Editing a minibinder against the heme-degrading monooxygenase HmoA

The starting design is an 89-residue minibinder that rests its first and fourth helices against a mostly helical face of HmoA, a heme-degrading monooxygenase from Bacteroidota. All structures and binding effects here are inferred by computation, not measured.

Target: MKMITLWCMLLFGSSSLPEKYVVEIIRYKVPADQQKDFEAAYAEGGKSLKASPYCLHYEVIHGIEEPEKYIVRIHWTSKEDHEKLFRQSAAFRSFFKEVRPFFDNIEEMKHYDQTSISWTK

Starting design: NVNSPESQEKIHRVMELIADKLDEIVEIARERGLEDFLRGKKEDPEAARRFMNEVFAEFEDEFEKEGLSEEEREVVKRQARAFWKNYPI

This is the structural model for those sequences.
Amino acid sequence: MKMITLWCMLLFGSSSLPEKYVVEIIRYKVPADQQKDFEAAYAEGGKSLKASPYCLHYEVIHGIEEPEKYIVRIHWTSKEDHEKLFRQSAAFRSFFKEVRPFFDNIEEMKHYDQTSISWTK
Amino acid sequence: NVNSPESQEKIHRVMELIADKLDEIVEIARERGLEDFLRGKKEDPEAARRFMNEVFAEFEDEFEKEGLSEEEREVVKRQARAFWKNYPI
Repeated sequence: MKMITLWCMLLFGSSSLPEKYVVEIIRYKVPADQQKDFEAAYAEGGKSLKASPYCLHYEVIHGIEEPEKYIVRIHWTSKEDHEKLFRQSAAFRSFFKEVRPFFDNIEEMKHYDQTSISWTK
Repeated sequence: NVNSPESQEKIHRVMELIADKLDEIVEIARERGLEDFLRGKKEDPEAARRFMNEVFAEFEDEFEKEGLSEEEREVVKRQARAFWKNYPI
């Protein structure tokens, strides 16, 4: 493992260790006649999240059993970076402009730490 | 109606003014010991309500200047409260 890891670093430059991040989960309830506009707002607002150095990942998922429910999952470099540095950025103001109409639809917004328990096929 | 494009533009302009003052609002909340309520860590709905009423009083001139109806003002207050609940501190 050490030899293989070093060899890969030499071939591709320095590789990064897995980054620590904080997960934000935002739960929305969006009436059917607003869902198209909601998804469009997050498609555009996602560009602002992608432009931020404090956002590492985002996705929007739509409930199957509860068709009015959405979850927005965002990975931040830290809770403080999200709550202070991102909030003070131009990226936040652009994001705010797009998602502000749906603030009433937020049912929950919470941060979660990573654990060591995960697997990806 | 508050869902019209014209109403949403007025609401957005006022919400943008409120967002421009977020740092000041957070500082006041911190000085009054209310930042945990803005972050959803503690529940004191009466203290939070009084603070929110003070904040919205500071925007009364803007509500009037934009010609916000009572329904539009309620949308602004509701969205501002939802935003501040999740405001990073």

The binder's Met15, Ala19, Ala82 and Phe83 cover an aromatic patch formed by target Phe92, Phe96 and Phe103. Around it, the binder's Gln8, His12 and Gln79 hydrogen-bond to target Arg100, while its Asp20 and Asp23 pair with target Arg93 and Arg87. Each variant is made from, and compared with, the best binder so far, called the incumbent.

Q: Does glutamine in place of His12 leave binding unchanged?

A: Yes, predicted binding is about the same. In the first helix, glutamine keeps histidine's contact with target Lys97 and its hydrogen bond to Arg100, so either polar side chain seems to serve. The starting design remains the incumbent.

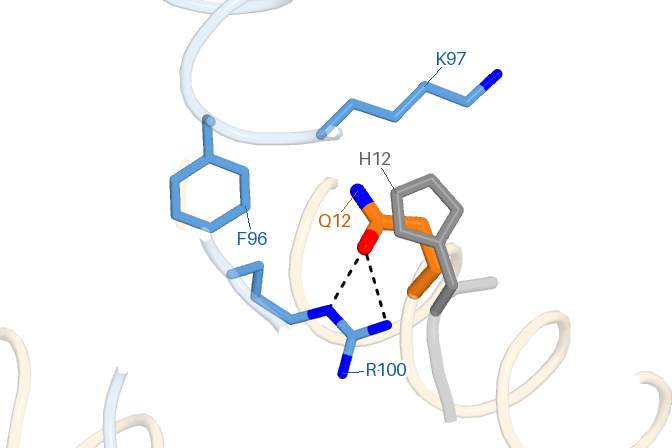
Glutamine (orange) replaces His12 (gray) near target Phe96, Lys97 and Arg100 (blue). These views use one predicted model apiece and draw its polar contacts as dashes; only those that persist from model to model count as bonds in the text.

Q: True or false: asparagine in place of Pro88 would boost affinity.

A: False; predicted affinity stays level. This tail position trades packing against target His82 and Glu83 for a hydrogen bond to the backbone of target Met109, apparently an even exchange. The edit is not kept.

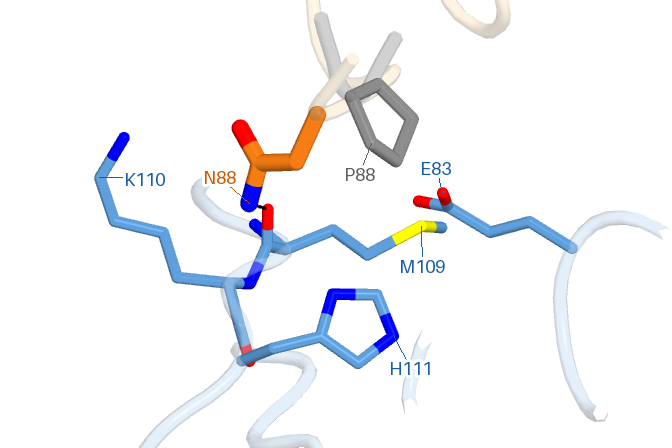
Asparagine replaces Pro88 near target Glu83 and Met109, with the old binder overlaid on the new pose.

Q: Is binding preserved with aspartate in place of Tyr87?

A: Yes, it is essentially preserved in the model. Packing against target Arg87 becomes a salt bridge. Nearby, binder Ile89 gains contacts while binder Asn86 loses touch with target Met109. The rearrangement brings no net benefit, and tyrosine stays.

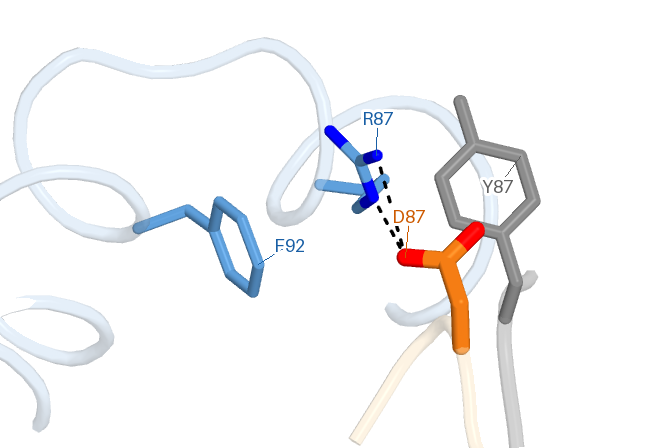
Aspartate replaces Tyr87 near target Arg87 and Phe92.

Q: Is binding better or worse with arginine in place of His12, proline in place of Asp20 and valine in place of Arg78?

A: Far worse, by prediction, with no reliable placement on the target. The edits remove the side chains that form salt bridges with target Arg93 and Asp104, and proline may distort the first helix. Their separate effects are unknown.

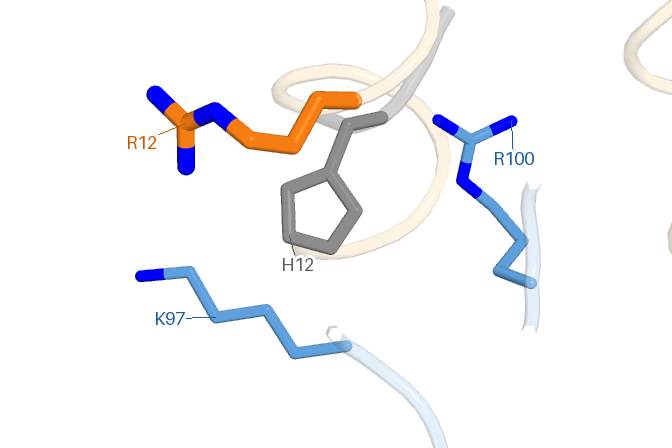
Arginine replaces His12 near target Lys97 and Arg100, overlaid on the earlier pose.

Q: Would aspartate in place of Gln79 help or hurt the interaction?

A: Neither, really, as modelled. From the fourth helix, glutamine hydrogen-bonds to target Arg100 and the Pro101 backbone, and lies against Phe103 and Asp104. Aspartate engages only Arg100, but its salt bridge may offset the losses. Glutamine stays.

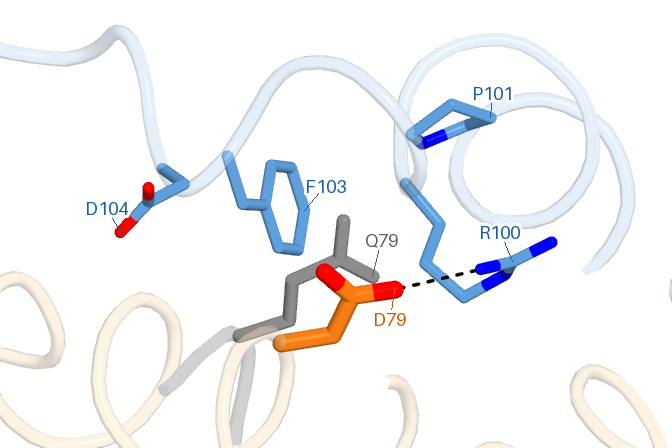
Aspartate replaces Gln79 near target Arg100, Pro101, Phe103 and Asp104.

Q: Do glycine in place of Gln8, leucine in place of Ala82 and threonine in place of Ile89 leave binding unchanged?

A: No, predicted binding falls sharply, and the docking becomes uncertain. Glycine cannot supply the side-chain hydrogen bond to target Arg100, and leucine may crowd target Phe103. Binder Ile89 only grazes the target, but no edit can be singled out.

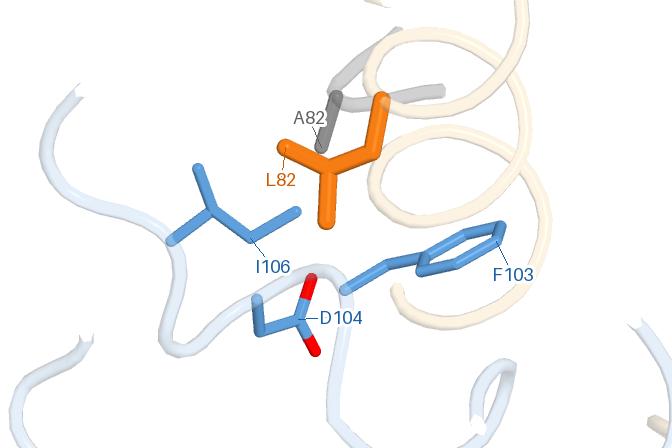
Leucine replaces Ala82 near target Phe103, Asp104 and Ile106, overlaid on the earlier pose.

Q: True or false: methionine in place of Gln79 would boost affinity.

A: False; computed affinity drops steeply, and no convincing complex forms. Methionine cannot reproduce glutamine's hydrogen bonds to target Arg100 and Pro101. Since aspartate is tolerated, this position probably needs a polar partner for the arginine.

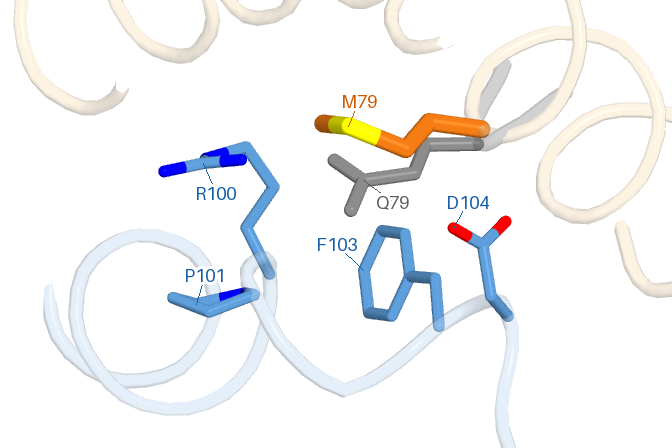
Methionine replaces Gln79 near target Arg100 and Pro101, overlaid on the earlier pose.

Q: Is binding preserved with leucine in place of His12?

A: No, it is predicted to be reduced. Leucine rests against target Lys97 and Arg100 but lacks the hydrogen bond to Arg100 that histidine and glutamine both make. Packing alone appears to be an incomplete substitute.

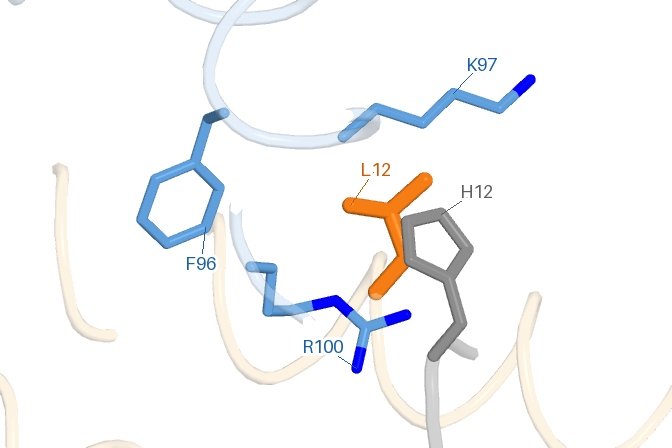
Leucine replaces His12 near target Phe96, Lys97 and Arg100.

Q: Is binding better or worse with tryptophan in place of Gln8, serine in place of Ala82 and leucine in place of Phe83?

A: Much worse in the model, which settles on no dependable arrangement. Serine adds polarity beside target Phe103, leucine offers the aromatic patch less surface, and tryptophan gives up the amide that bonds to target Arg100. Any of these could contribute.

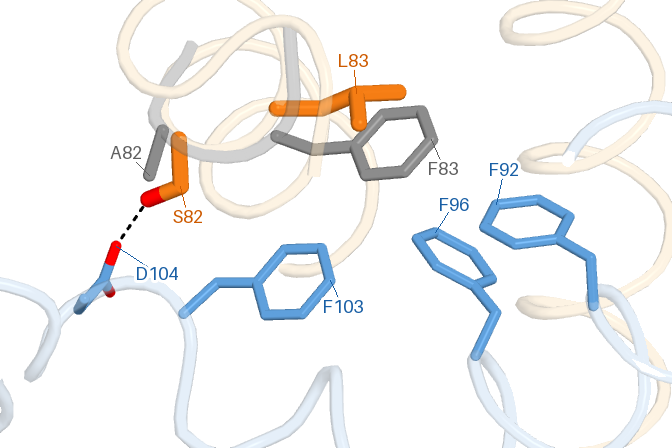
Leucine replaces Phe83 and serine replaces Ala82 near target Phe92, Phe96 and Phe103.

Q: Would alanine in place of Arg39 help or hurt?

A: Neither, by prediction. This second-helix position has no lasting contact with the target before or after. A salt bridge appears between binder Glu9 and target Lys97, but the incumbent stands.

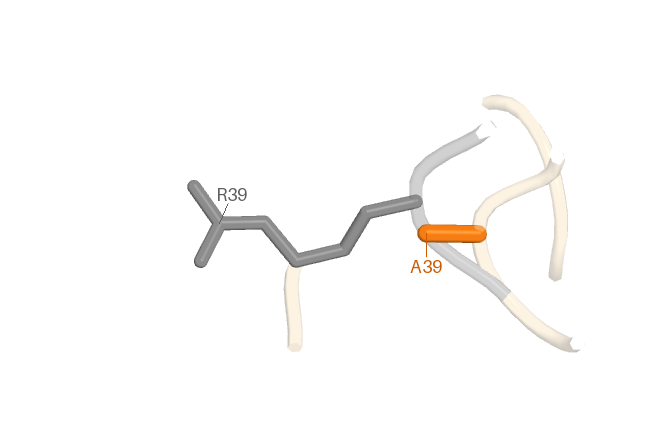
Alanine replaces Arg39, with the old binder overlaid on the new pose and no target residue nearby.

Q: Do lysine in place of Ile11, valine in place of Ala82 and methionine in place of Phe83 leave binding unchanged?

A: No, expected binding goes far down, leaving the binder's position unresolved. Lysine brings positive charge near target Arg100, valine adds branching beside target Phe103, and methionine takes a ring away from the aromatic patch. The variant does not separate these possible costs.

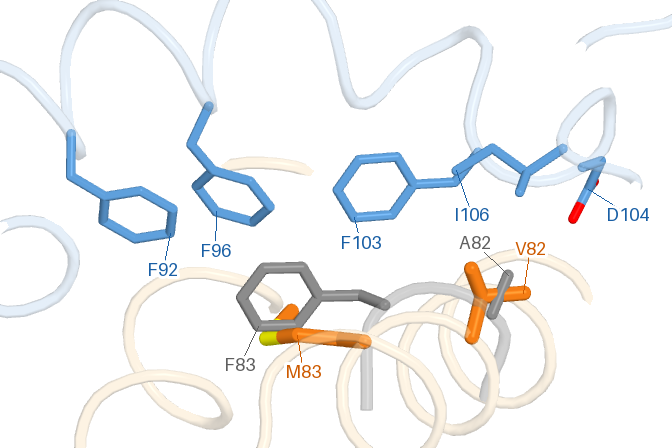
Methionine replaces Phe83 and valine replaces Ala82 near target Phe92, Phe96 and Phe103.

Q: True or false: glutamate in place of Ile11 would boost affinity.

A: False; predicted affinity goes down. Isoleucine only brushes target Arg100, and an acid might seem a natural partner, yet the variant has no trustworthy bound structure. The contacts do not explain this loss.

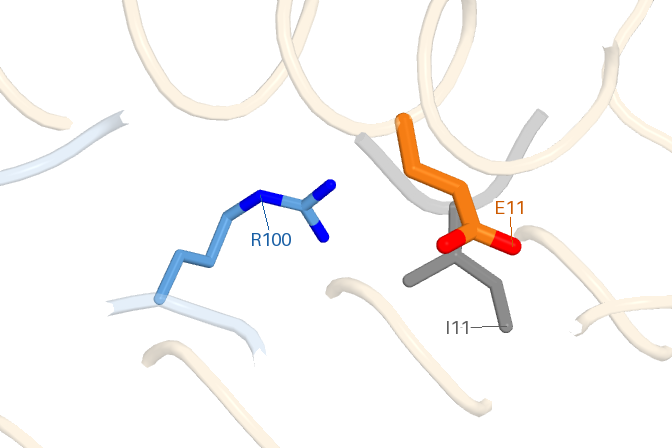
Glutamate replaces Ile11 near target Arg100.

Q: Is binding preserved with glutamine in place of Met15?

A: No, modelled binding is greatly reduced, with no clear docking. From the first helix, methionine lies against target Phe96 and Arg100. Glutamine is similar in length but polar, which suggests that hydrophobic character matters here.

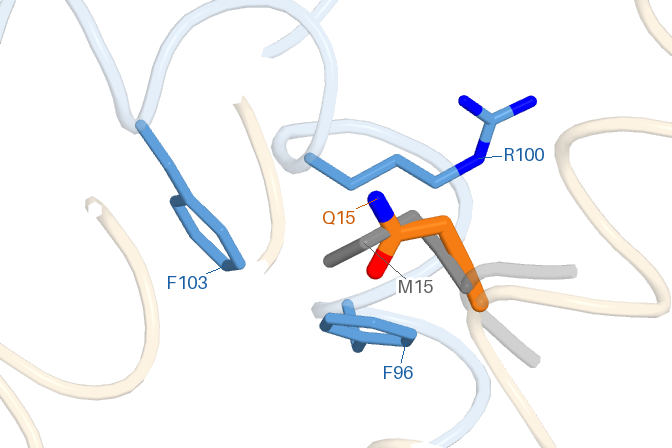
Glutamine replaces Met15 near target Phe96, Arg100 and Phe103.

Q: Is binding better or worse with phenylalanine in place of Gln8, glutamate in place of Ile11 and leucine in place of Arg39?

A: Far worse, as computed, and the bound arrangement is doubtful. The glutamate edit already hurts alone, and phenylalanine cannot make glutamine's side-chain hydrogen bond to target Arg100, which may deepen the loss.

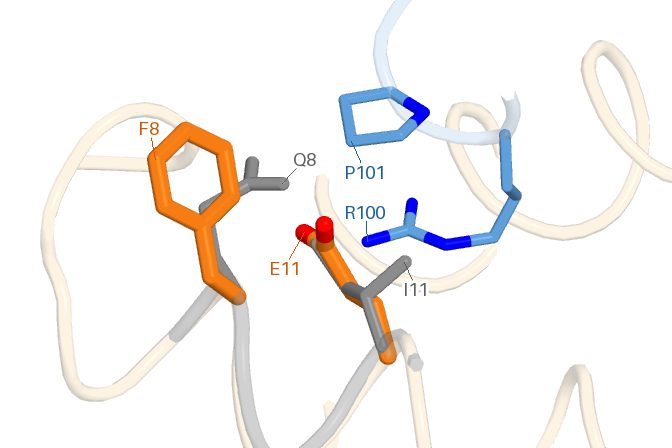
Phenylalanine replaces Gln8 and glutamate replaces Ile11 near target Arg100 and Pro101, overlaid on the earlier pose.

Q: Would leucine in place of Glu16 help or hurt?

A: It is predicted to help greatly. Glutamate makes no consistent target contact, whereas leucine settles against target Arg93 and Phe96. It probably extends the first helix's hydrophobic face beside binder Met15, covering more of the aromatic ring and the arginine's hydrocarbon stem. This variant becomes the incumbent.

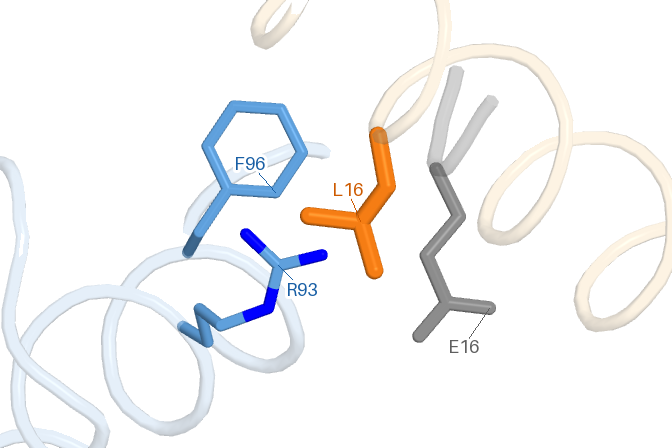
Leucine replaces Glu16 near target Arg93 and Phe96.

Q: Do threonine in place of Ile11, phenylalanine in place of His12 and glutamine in place of Phe83 leave binding unchanged?

A: No, predicted binding falls far below that of the Leu16 incumbent, and no reliable pose emerges. In that incumbent, Ile11 meets target Arg100, His12 meets target Lys97, and Phe83 meets target Arg87, Phe96 and Phe103. An amide on the aromatic patch is a plausible cost, though the other edits may share the blame.

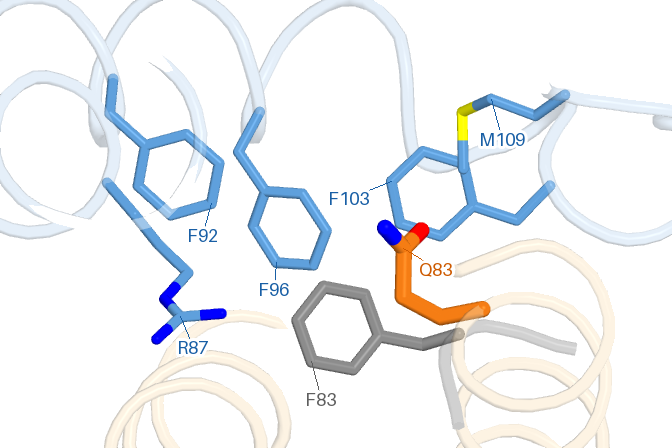
Glutamine replaces Phe83 near target Arg87, Phe92, Phe96 and Phe103.

Q: True or false: glutamine in place of His12, aspartate in place of Leu34 and tryptophan in place of Phe83 would boost affinity.

A: True, predicted affinity rises substantially. Where the incumbent's histidine only rests on target Lys97, glutamine also hydrogen-bonds to target Arg100 and the Arg93 backbone. Tryptophan keeps target Phe96 and Phe103 and trades Arg87 for Phe92, spanning the aromatic patch. Binder position 34, in the second helix, has no steady contact either way.

Elsewhere, binder Asp20 gains a salt bridge with target Arg87, while binder Ala19 leaves target Phe96. Glutamine alone is neutral in the starting design, so tryptophan is a tempting explanation, but no variant isolates it. All three edits are kept.

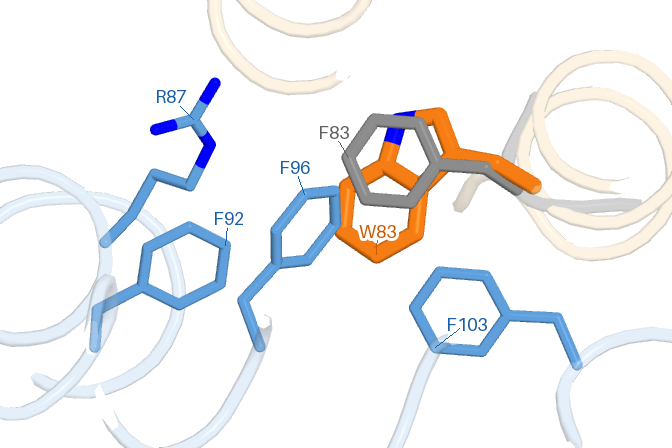
Tryptophan replaces Phe83 near target Arg87, Phe92, Phe96 and Phe103.

The best design overall carries Gln12, Leu16, Asp34 and Trp83. Its interface is modelled with confidence, and it is predicted to bind far better than the start.

Final design: NVNSPESQEKIQRVMLLIADKLDEIVEIARERGDEDFLRGKKEDPEAARRFMNEVFAEFEDEFEKEGLSEEEREVVKRQARAWWKNYPI

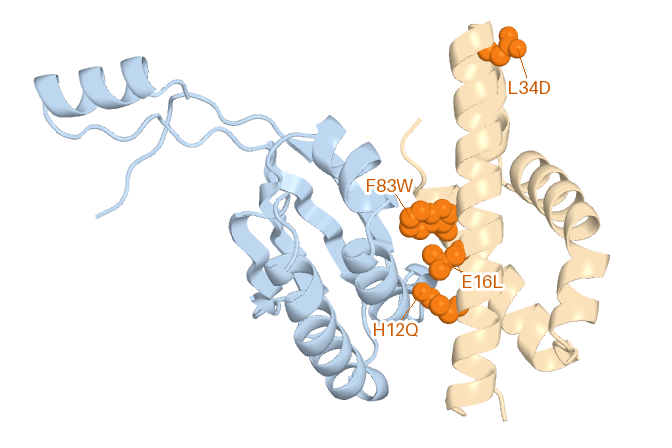
The final complex shows the target in pale blue, the binder in pale orange and the changed side chains as orange spheres.

Against this target, the predictions favor a hydrophobic center with a polar rim. On the binder, that means nonpolar side chains at positions 15 and 16 against target Phe96, and a large aromatic at 83 across target Phe92, Phe96 and Phe103. Binder positions 12 and 79 do best with polar groups that can engage target Arg100. The best design also retains Gln8 beside that arginine, a small Ala82 against target Phe103, and Asp20 and Asp23 paired with target Arg87.

The predictions argue against putting a polar residue at binder position 15, an acid at 11, or a nonpolar residue at 12 or 79. Replacing Gln8 or Ala82, removing the ring at 83 and putting proline in the first helix also look risky, though that evidence comes only from combined edits.